A minibinder against ribonuclease VapC

A valine flanked by alanines on the face of a helix marks this site on the bacterial ribonuclease VapC. The binder is an 82-residue minibinder that meets the helix with a β-sheet.

Target sequence: MGMIFDSCIWVGLAAGEVDHQSVIAAAGDAPVFASVISLGELGFGVEICADPAERAVRAAYLQQVEQRPTLEISRHTAAAFSVLAAAVKRAGRSPRPRYNDLWLAAQAIEHGYALLTRNASDFAGLPGLRLATLPGEPRL

Starting binder sequence: MKRRLRLPSGIYEFDEDESVNILVVHRDEDGLIFVIFFDGKFLIEVFYRGRFIEEFEVESEEEAERIVREAMEEIRRRKRRR

Predicted complex (target, then binder):
């Protein structure tokens, strides 16, 4: 079974806010995939960064993430998104998940992968989604 | 209480106490089959190349398992007509 990292994991690793050893421990032997959605979010961070030195650091990190096996948005992903969104509506939840969170969850459901996140509450109650969190995650 | 579907693709478990469950019971290059458990019933949705093609509603694991096997055969038939 594979694992997808939520965009916050990639961002946290880039910023030094997430420890690499914690991520290795959470993933175990699972193959790790990047989502094209997370590449877009990291790329947005590159494009809006005004400081050239900081932008170069962000671009180099994005290139590293791009070396991971990457999950595309496909017609299968669209089907999974439709089924997930309908199930959320049937469950009576307020339909307020962020677009990118729903698409990430749809990719995880499509592939049968777990999703690693720092913010389990953003994905709580999404049907069919297997969540993982960082061990001993420090929160204030 | 946990419940179970036994299919050629594997054994799928879900908790009947959750308000909605989604299982992907088949995924290949062209075909995708979902089983959704909601309100005591199984909804089987079949997609081919990302397009919705069939939906079934049944009340038992046995019926759901049979429908999924038939849907898998339908996907195979569509592949042969390519």
């Amino acid at each position: 079974m594979g694992m997808i990292f939520d965009s916050c994991i990639w961002v946290g690793l880039a910023a030094g806010e997430v420890d690499h050893q914690s991520v290795i421990a959470a993933a175990g032997d699972a193959p790790v995939f990047a989502s094209v959605i997370s590449l877009g979010e990291l790329g947005f961070g590159v494009e809006i960064c005004a400081d050239p030195a900081e932008r170069a650091v962000r671009a180099a990190y994005l290139q590293q993430v791009e070396q991971r096996p990457t999950l595309e948005i496909s017609r299968h992903t669209a089907a999974a998104f439709s089924v997930l969104a309908a199930a959320v509506k049937r469950a009576g939840r307020s339909p307020r998940p962020r677009y990118n969170d729903l698409w990430l969850a749809a990719q995880a459901i499509e592939h049968g992968y777990a999703l690693l996140t720092r913010n389990a509450s953003d994905f709580a109650g999404l049907p069919g989604l297997r969540l993982a969190t960082l061990p001993g995650e420090p929160r204030l | 209480m946990k419940r179970r579907l036994r299919l050629p693709s594997g054994i799928y478990e879900f908790d009947e106490d959750e308000s909605v469950n989604i299982l992907v019971v088949h995924r290949d290059e062209d075909g995708l089959i979902f089983v959704i458990f909601f309100d005591g019933k199984f909804l089987i949705e079949v997609f081919y190349r990302g397009r919705f093609i069939e939906e079934f509603e049944v009340e038992s694991e046995e019926e759901a398992e049979r429908i999924v096997r038939e849907a898998m055969e339908e996907i195979r038939r569509r592949k042969r007509r390519r």

The valine is target V83. In the starting design it touches binder I22 on strand 3, F34 and I36 on strand 4, and F47 on strand 5. To one side, binder V20 lies against target A87, A91 and P127. To the other, binder R27 forms a salt bridge with target E110 and, like binder L32, leans on target H76. All structures and binding outcomes here are computed predictions, with nothing measured at the bench.

Each candidate is made from the running best, initially the starting design, and is compared with it.

1. D30H, in the binder loop between strands 3 and 4, underperforms in silico. Aspartate and histidine both only graze target H76, so the contacts do not explain the loss. Aspartate often stabilizes turns, and the cost may lie in the shape of the loop. The starting design remains the running best.

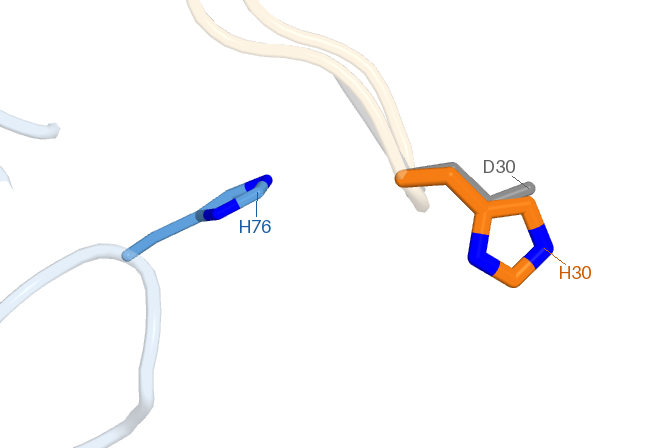
D30H beside target H76, with the old side chain in gray, the new one in orange and the target in blue. These views use one predicted model apiece and draw its polar contacts as dashes; the text follows the consensus of the predictions, so the two can differ.

2. I22L on strand 3, together with I36Y on strand 4, is predicted to diminish binding sharply. Both isoleucines rest on target V83, and I22 also reaches target L84, A87 and P127. The candidate cannot be placed reliably on the target. A bulky tyrosine may crowd the helix, and both substitutions remove the β-branching that suits a strand, but their shares cannot be separated. Neither is kept.

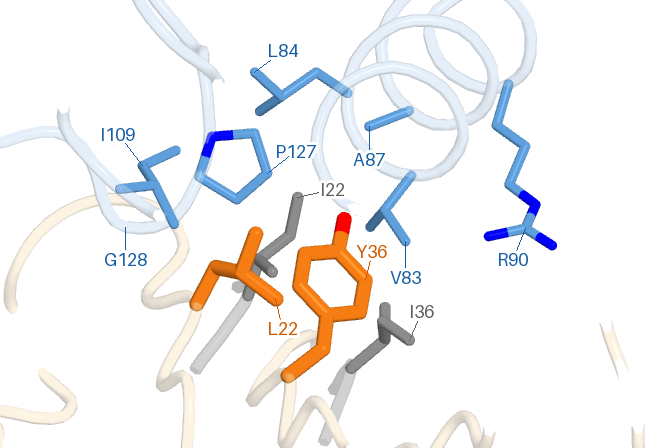
I22L and I36Y, with target residues including V83, L84, A87 and P127.

3. With V20L on strand 3, the modelled interface improves. Valine touches target A87, A91 and P127, while leucine keeps A87 and P127 and gives up A91. No new partner accounts for the gain, though a residue without a branch next to the backbone may settle more easily into this spot. The candidate becomes the running best.

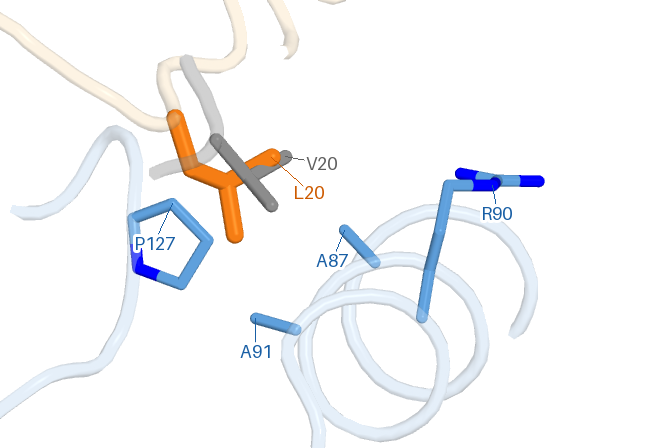
V20L among target A87, R90, A91 and P127.

4. F34M, on strand 4, is predicted to diminish binding. The phenylalanine ring covers target A79, A80 and V83, whereas methionine reaches only A80 and V83. Small alanines leave a shallow surface on a helix, which a broad, rigid ring probably covers better than a flexible chain. F34 stays.

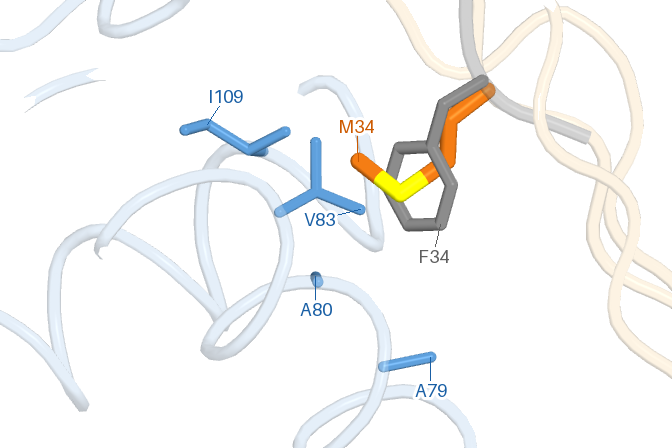
F34M facing target A79, A80, V83 and I109.

5. L20G, on strand 3, leaves predicted binding about the same. Leucine's packing against target A87 and P127 gives way to a faint contact with target G128, and binder N21 loses its hydrogen bond to the G128 backbone. That this costs so little suggests the gain from V20L owes more to removing valine than to adding bulk. The running best keeps L20.

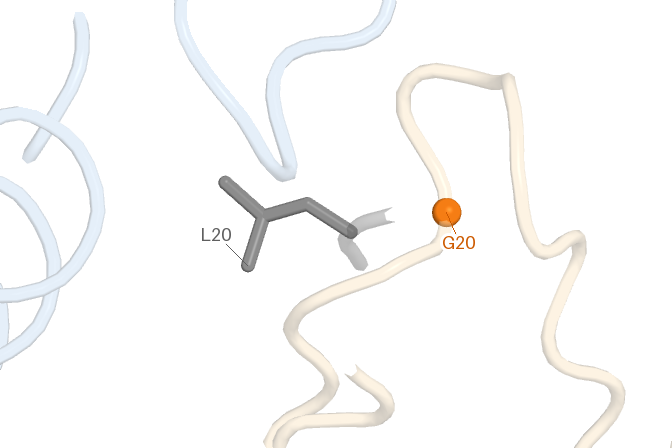
L20G, with the old binder overlaid on the new pose and no target residue near enough to draw.

6. With L20R on strand 3 and D28K in the following loop, the modelled interface deteriorates severely. Beforehand, L20 lies against target A87 and P127, and the backbone of D28 hydrogen-bonds to target H76. Afterwards no dependable binding pose emerges. Placing a charge on a nonpolar patch or reversing one in the loop could each be responsible. Both are dropped.

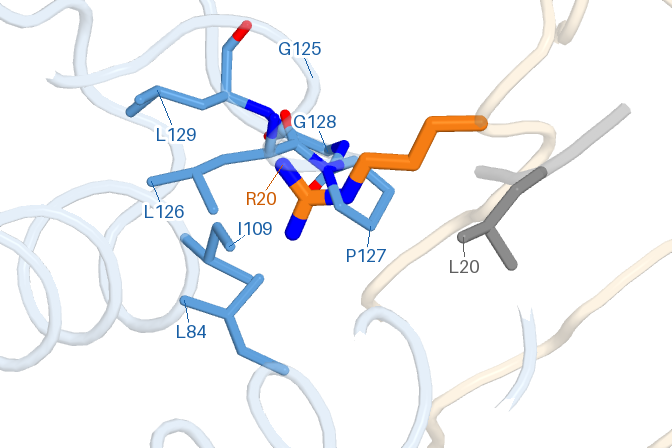
L20R overlaid on the earlier design's pose, near target L84, I109, P127 and G128.

7. The candidate combining D30H in the loop with F38Q on strand 4 underperforms in silico. Position 30 only brushes target H76 with either residue, and at this stage neither F38 nor its replacement holds a lasting target contact. Since D30H is also unfavorable alone, the result says little about the glutamine. The running best is unchanged.

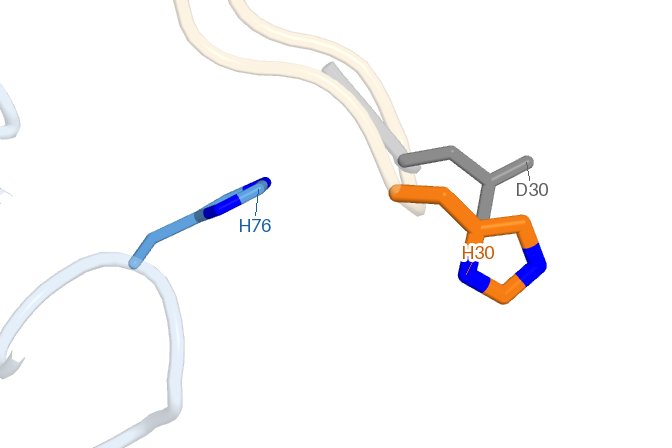
D30H next to target H76.

8. E29T, in the same loop, is predicted to diminish binding greatly. E29 hydrogen-bonds to target H76 through its backbone, and with threonine the binder's placement becomes uncertain. A backbone bond needs no particular side chain, so the effect may be indirect, with β-branched threonine altering the turn that presents it. E29 is retained.

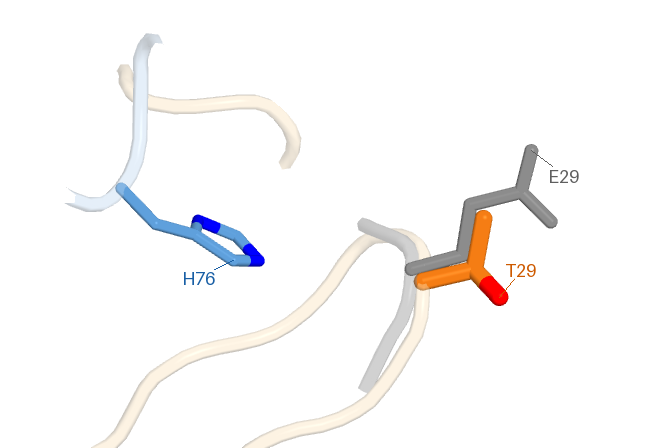
E29T with target H76.

9. I36V, on strand 4, performs on a par with the running best in silico. Isoleucine sits against target V83, while the shorter valine only skims V83 and A87, and binder F38 picks up a contact with target A91. Valine preserves the compact, β-branched shape, and the added packing nearby may offset what it loses. The substitution is not carried forward.

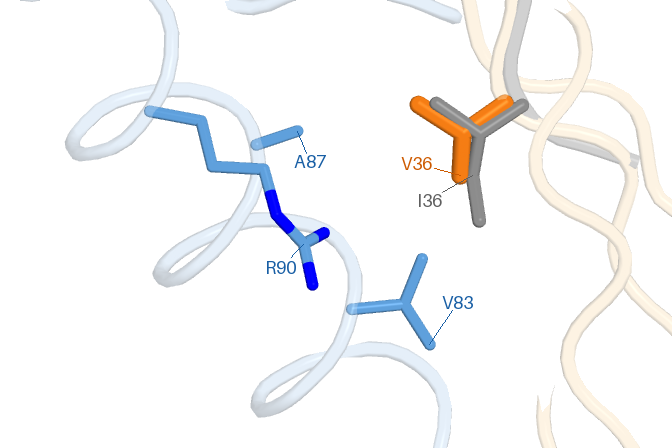
I36V opposite target V83, A87 and R90.

10. R27M on strand 3, paired with F34L on strand 4, underperforms by a wide margin in silico. Methionine cannot reproduce the salt bridge from R27 to target E110, and leucine offers less surface than the ring that spans target A79, A80 and V83. The candidate has no trustworthy pose, and either loss might be the cause. The pair is discarded.

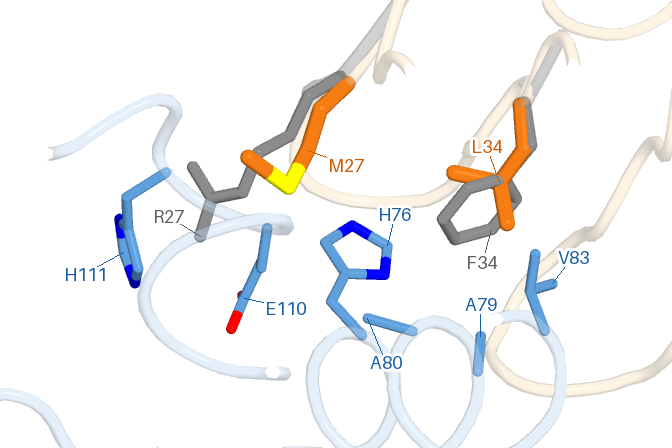
R27M and F34L overlaid on the earlier design's pose, near target H76, A79, A80, V83 and E110.

11. With I36M on strand 4, the modelled interface deteriorates markedly. Methionine contacts target V83 just as isoleucine does, so the contacts leave the drop unexplained. Given that valine is tolerated, the position may need a short, β-branched residue that steadies the strand and fits close under the helix. I36 stays.

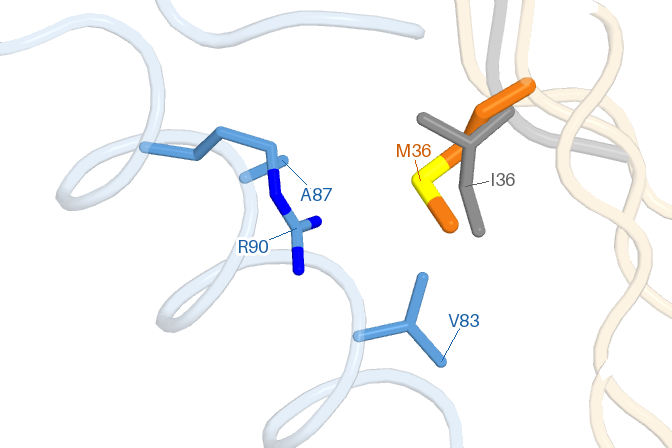
I36M beside target V83, A87 and R90.

12. N21E, on strand 3, makes little difference to predicted binding. Asparagine hydrogen-bonds to the backbone of target G128, while glutamate, whose charged side chain has no hydrogen to donate, merely brushes target P127 and G128. Elsewhere, binder S19 gains a hydrogen bond to target R93, binder L20 meets the same arginine, and binder F38 reaches target A91. These gains may balance the lost bond. The running best keeps N21.

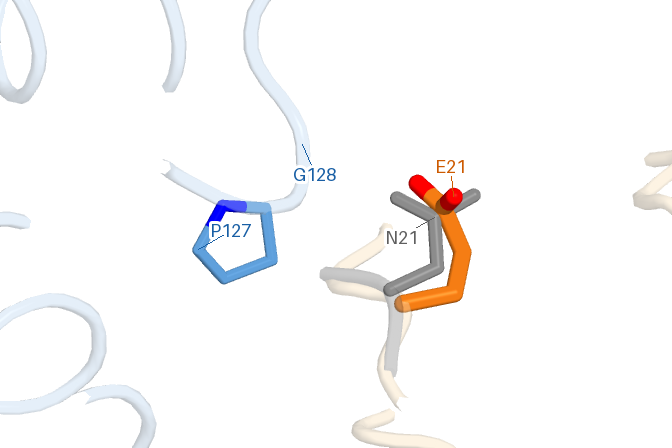
N21E near target P127 and G128.

13. L20G and I22L, both on strand 3, together underperform in silico. Glycine keeps only a trace of contact with target P127. Leucine at 22 retains target V83 and P127 but loses L84, and the bond from binder N21 to target G128 disappears. Because L20G alone is about neutral, I22L is the likelier cause, at least alongside glycine, perhaps because its branch point fits less well. Neither is adopted.

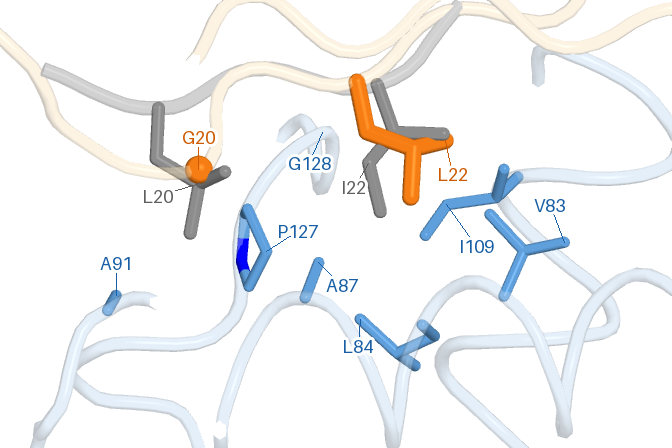
L20G and I22L, with target residues including V83, L84, A87 and P127.

14. S19E in the loop before strand 3, together with L32M on strand 4, is predicted to boost binding. Serine has no lasting target contact, whereas the longer, negative glutamate forms a salt bridge with target R93. Methionine keeps leucine's contact with target H76 and extends to target E110, and binder F38 gains target A91. Both ends of the interface add contacts, so neither substitution can take sole credit. Both enter the running best.

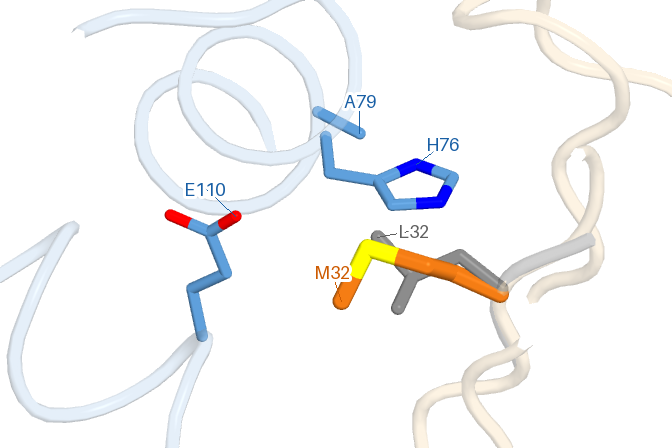
L32M among target H76, A79 and E110.

15. F34Y, on strand 4, underperforms heavily in silico. Phenylalanine lies across target A79, A80 and V83, and with tyrosine no reliable complex is predicted. The only difference is a hydroxyl group, which probably finds neither room nor a hydrogen-bond partner on this nonpolar surface. F34 is kept.

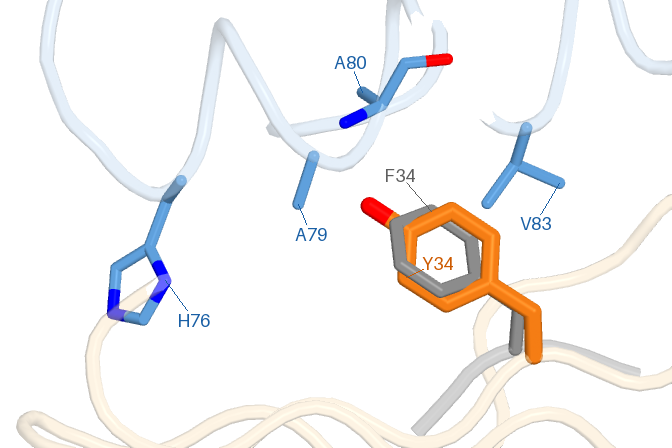
F34Y with target H76, A79, A80 and V83.

16. With I22F on strand 3 and R49K in the loop after strand 5, the modelled interface deteriorates sharply. Phenylalanine keeps target V83, L84 and P127 but trades A87 for I109. Binder N21 loses its bond to target G128, and binder R51 comes near the similarly positive target R75. Lysine, like arginine, only grazes R75. A ring too large for its niche is a plausible cause, though neither substitution is tested alone. Both are dropped.

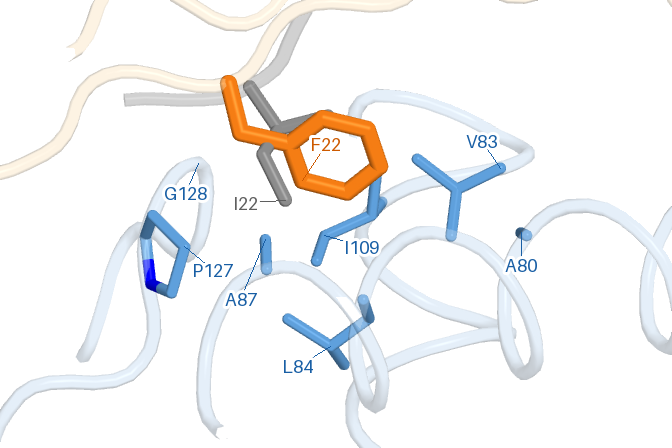
I22F surrounded by target residues including V83, L84, A87, I109 and P127.

17. R49E, in the loop after strand 5, outperforms the running best in silico. Both residues make only glancing contact with target R75, and no salt bridge appears. The likely benefit is electrostatic and acts at a distance, as a negative charge replaces a positive one near the target arginine. E49 is carried forward.

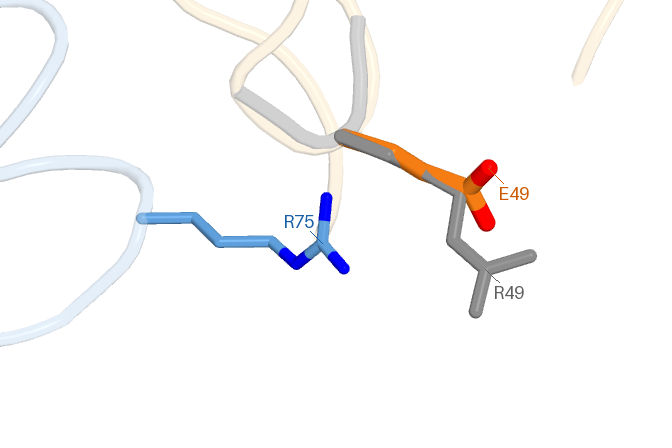
R49E beside target R75.

18. L20V on strand 3 and M32L on strand 4, which restore the starting residues, are predicted to diminish binding strongly. Valine exchanges target R93 for A91, and leucine keeps target H76 but loses E110. The bond from binder N21 to target G128 also goes, as does the packing of binder F38 against A91. This agrees with the earlier advantage of L20 over valine but does not isolate the role of M32. Neither reversal is kept.

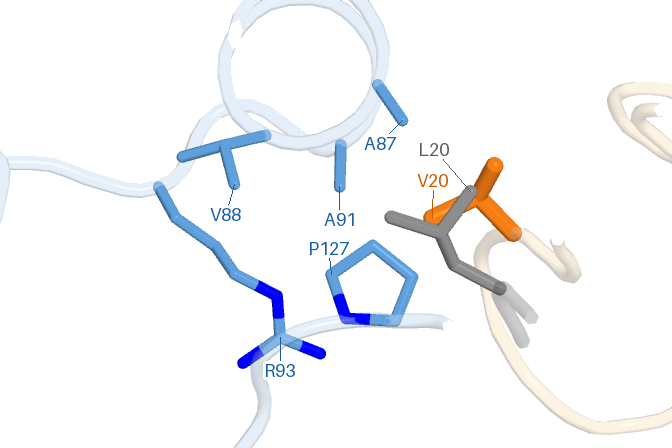
L20V among target A87, V88, A91, R93 and P127.

19. E55Y, on strand 6, underperforms substantially in silico. Glutamate just reaches target R90, tyrosine makes no persistent target contact, and binder L20 loses touch with target R93. These small shifts hardly explain so large a drop, though removing a negative charge near those arginines may contribute. E55 stays.

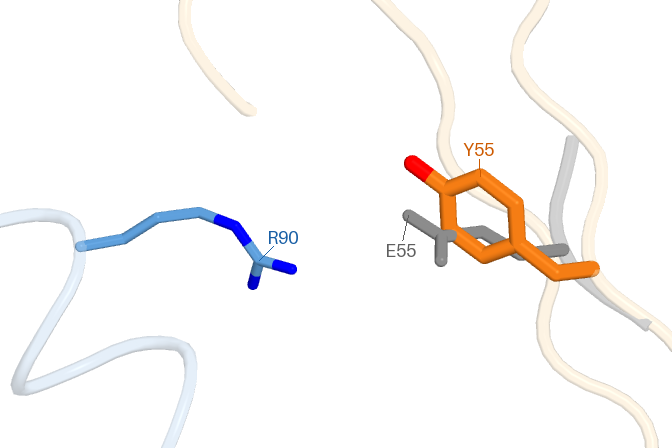
E55Y near target R90.

The best design overall is candidate 17, which carries S19E, V20L, L32M and R49E. It far outperforms the starting design in silico, and its interface is predicted with confidence.

Final binder sequence: MKRRLRLPSGIYEFDEDEELNILVVHRDEDGMIFVIFFDGKFLIEVFYEGRFIEEFEVESEEEAERIVREAMEEIRRRKRRR

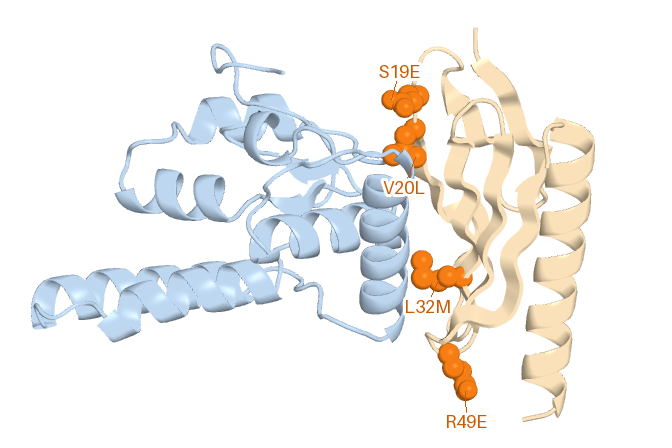
The final complex, with the target in pale blue, the binder in pale orange and the side chains that differ from the start as orange spheres.

The predictions favor a closely fitted nonpolar sheet over target V83. On the binder, that means phenylalanine at 34 to cover target A79 and A80, isoleucine at 22, and isoleucine or valine at 36, with V24 and F47 completing the modelled patch. At binder position 20, leucine does better than valine, although glycine alone does about as well as leucine.

Around this core, the predictions favor charges that complement the target. In the best design, binder E19 pairs with target R93, binder E45 with target R90, and binder R27 with target E110, while binder E49 and E55 lie loosely near target R75 and R90. Binder M32, whose gain is shared with E19, joins the backbone of binder D28 and E29 in holding target H76.

The substitutions to avoid are tyrosine or methionine at binder position 34, methionine at 36, threonine at 29, histidine at 30 and tyrosine at 55. Replacing I22, R27 or D28 also looks unfavorable in the models, though that evidence comes only from paired substitutions.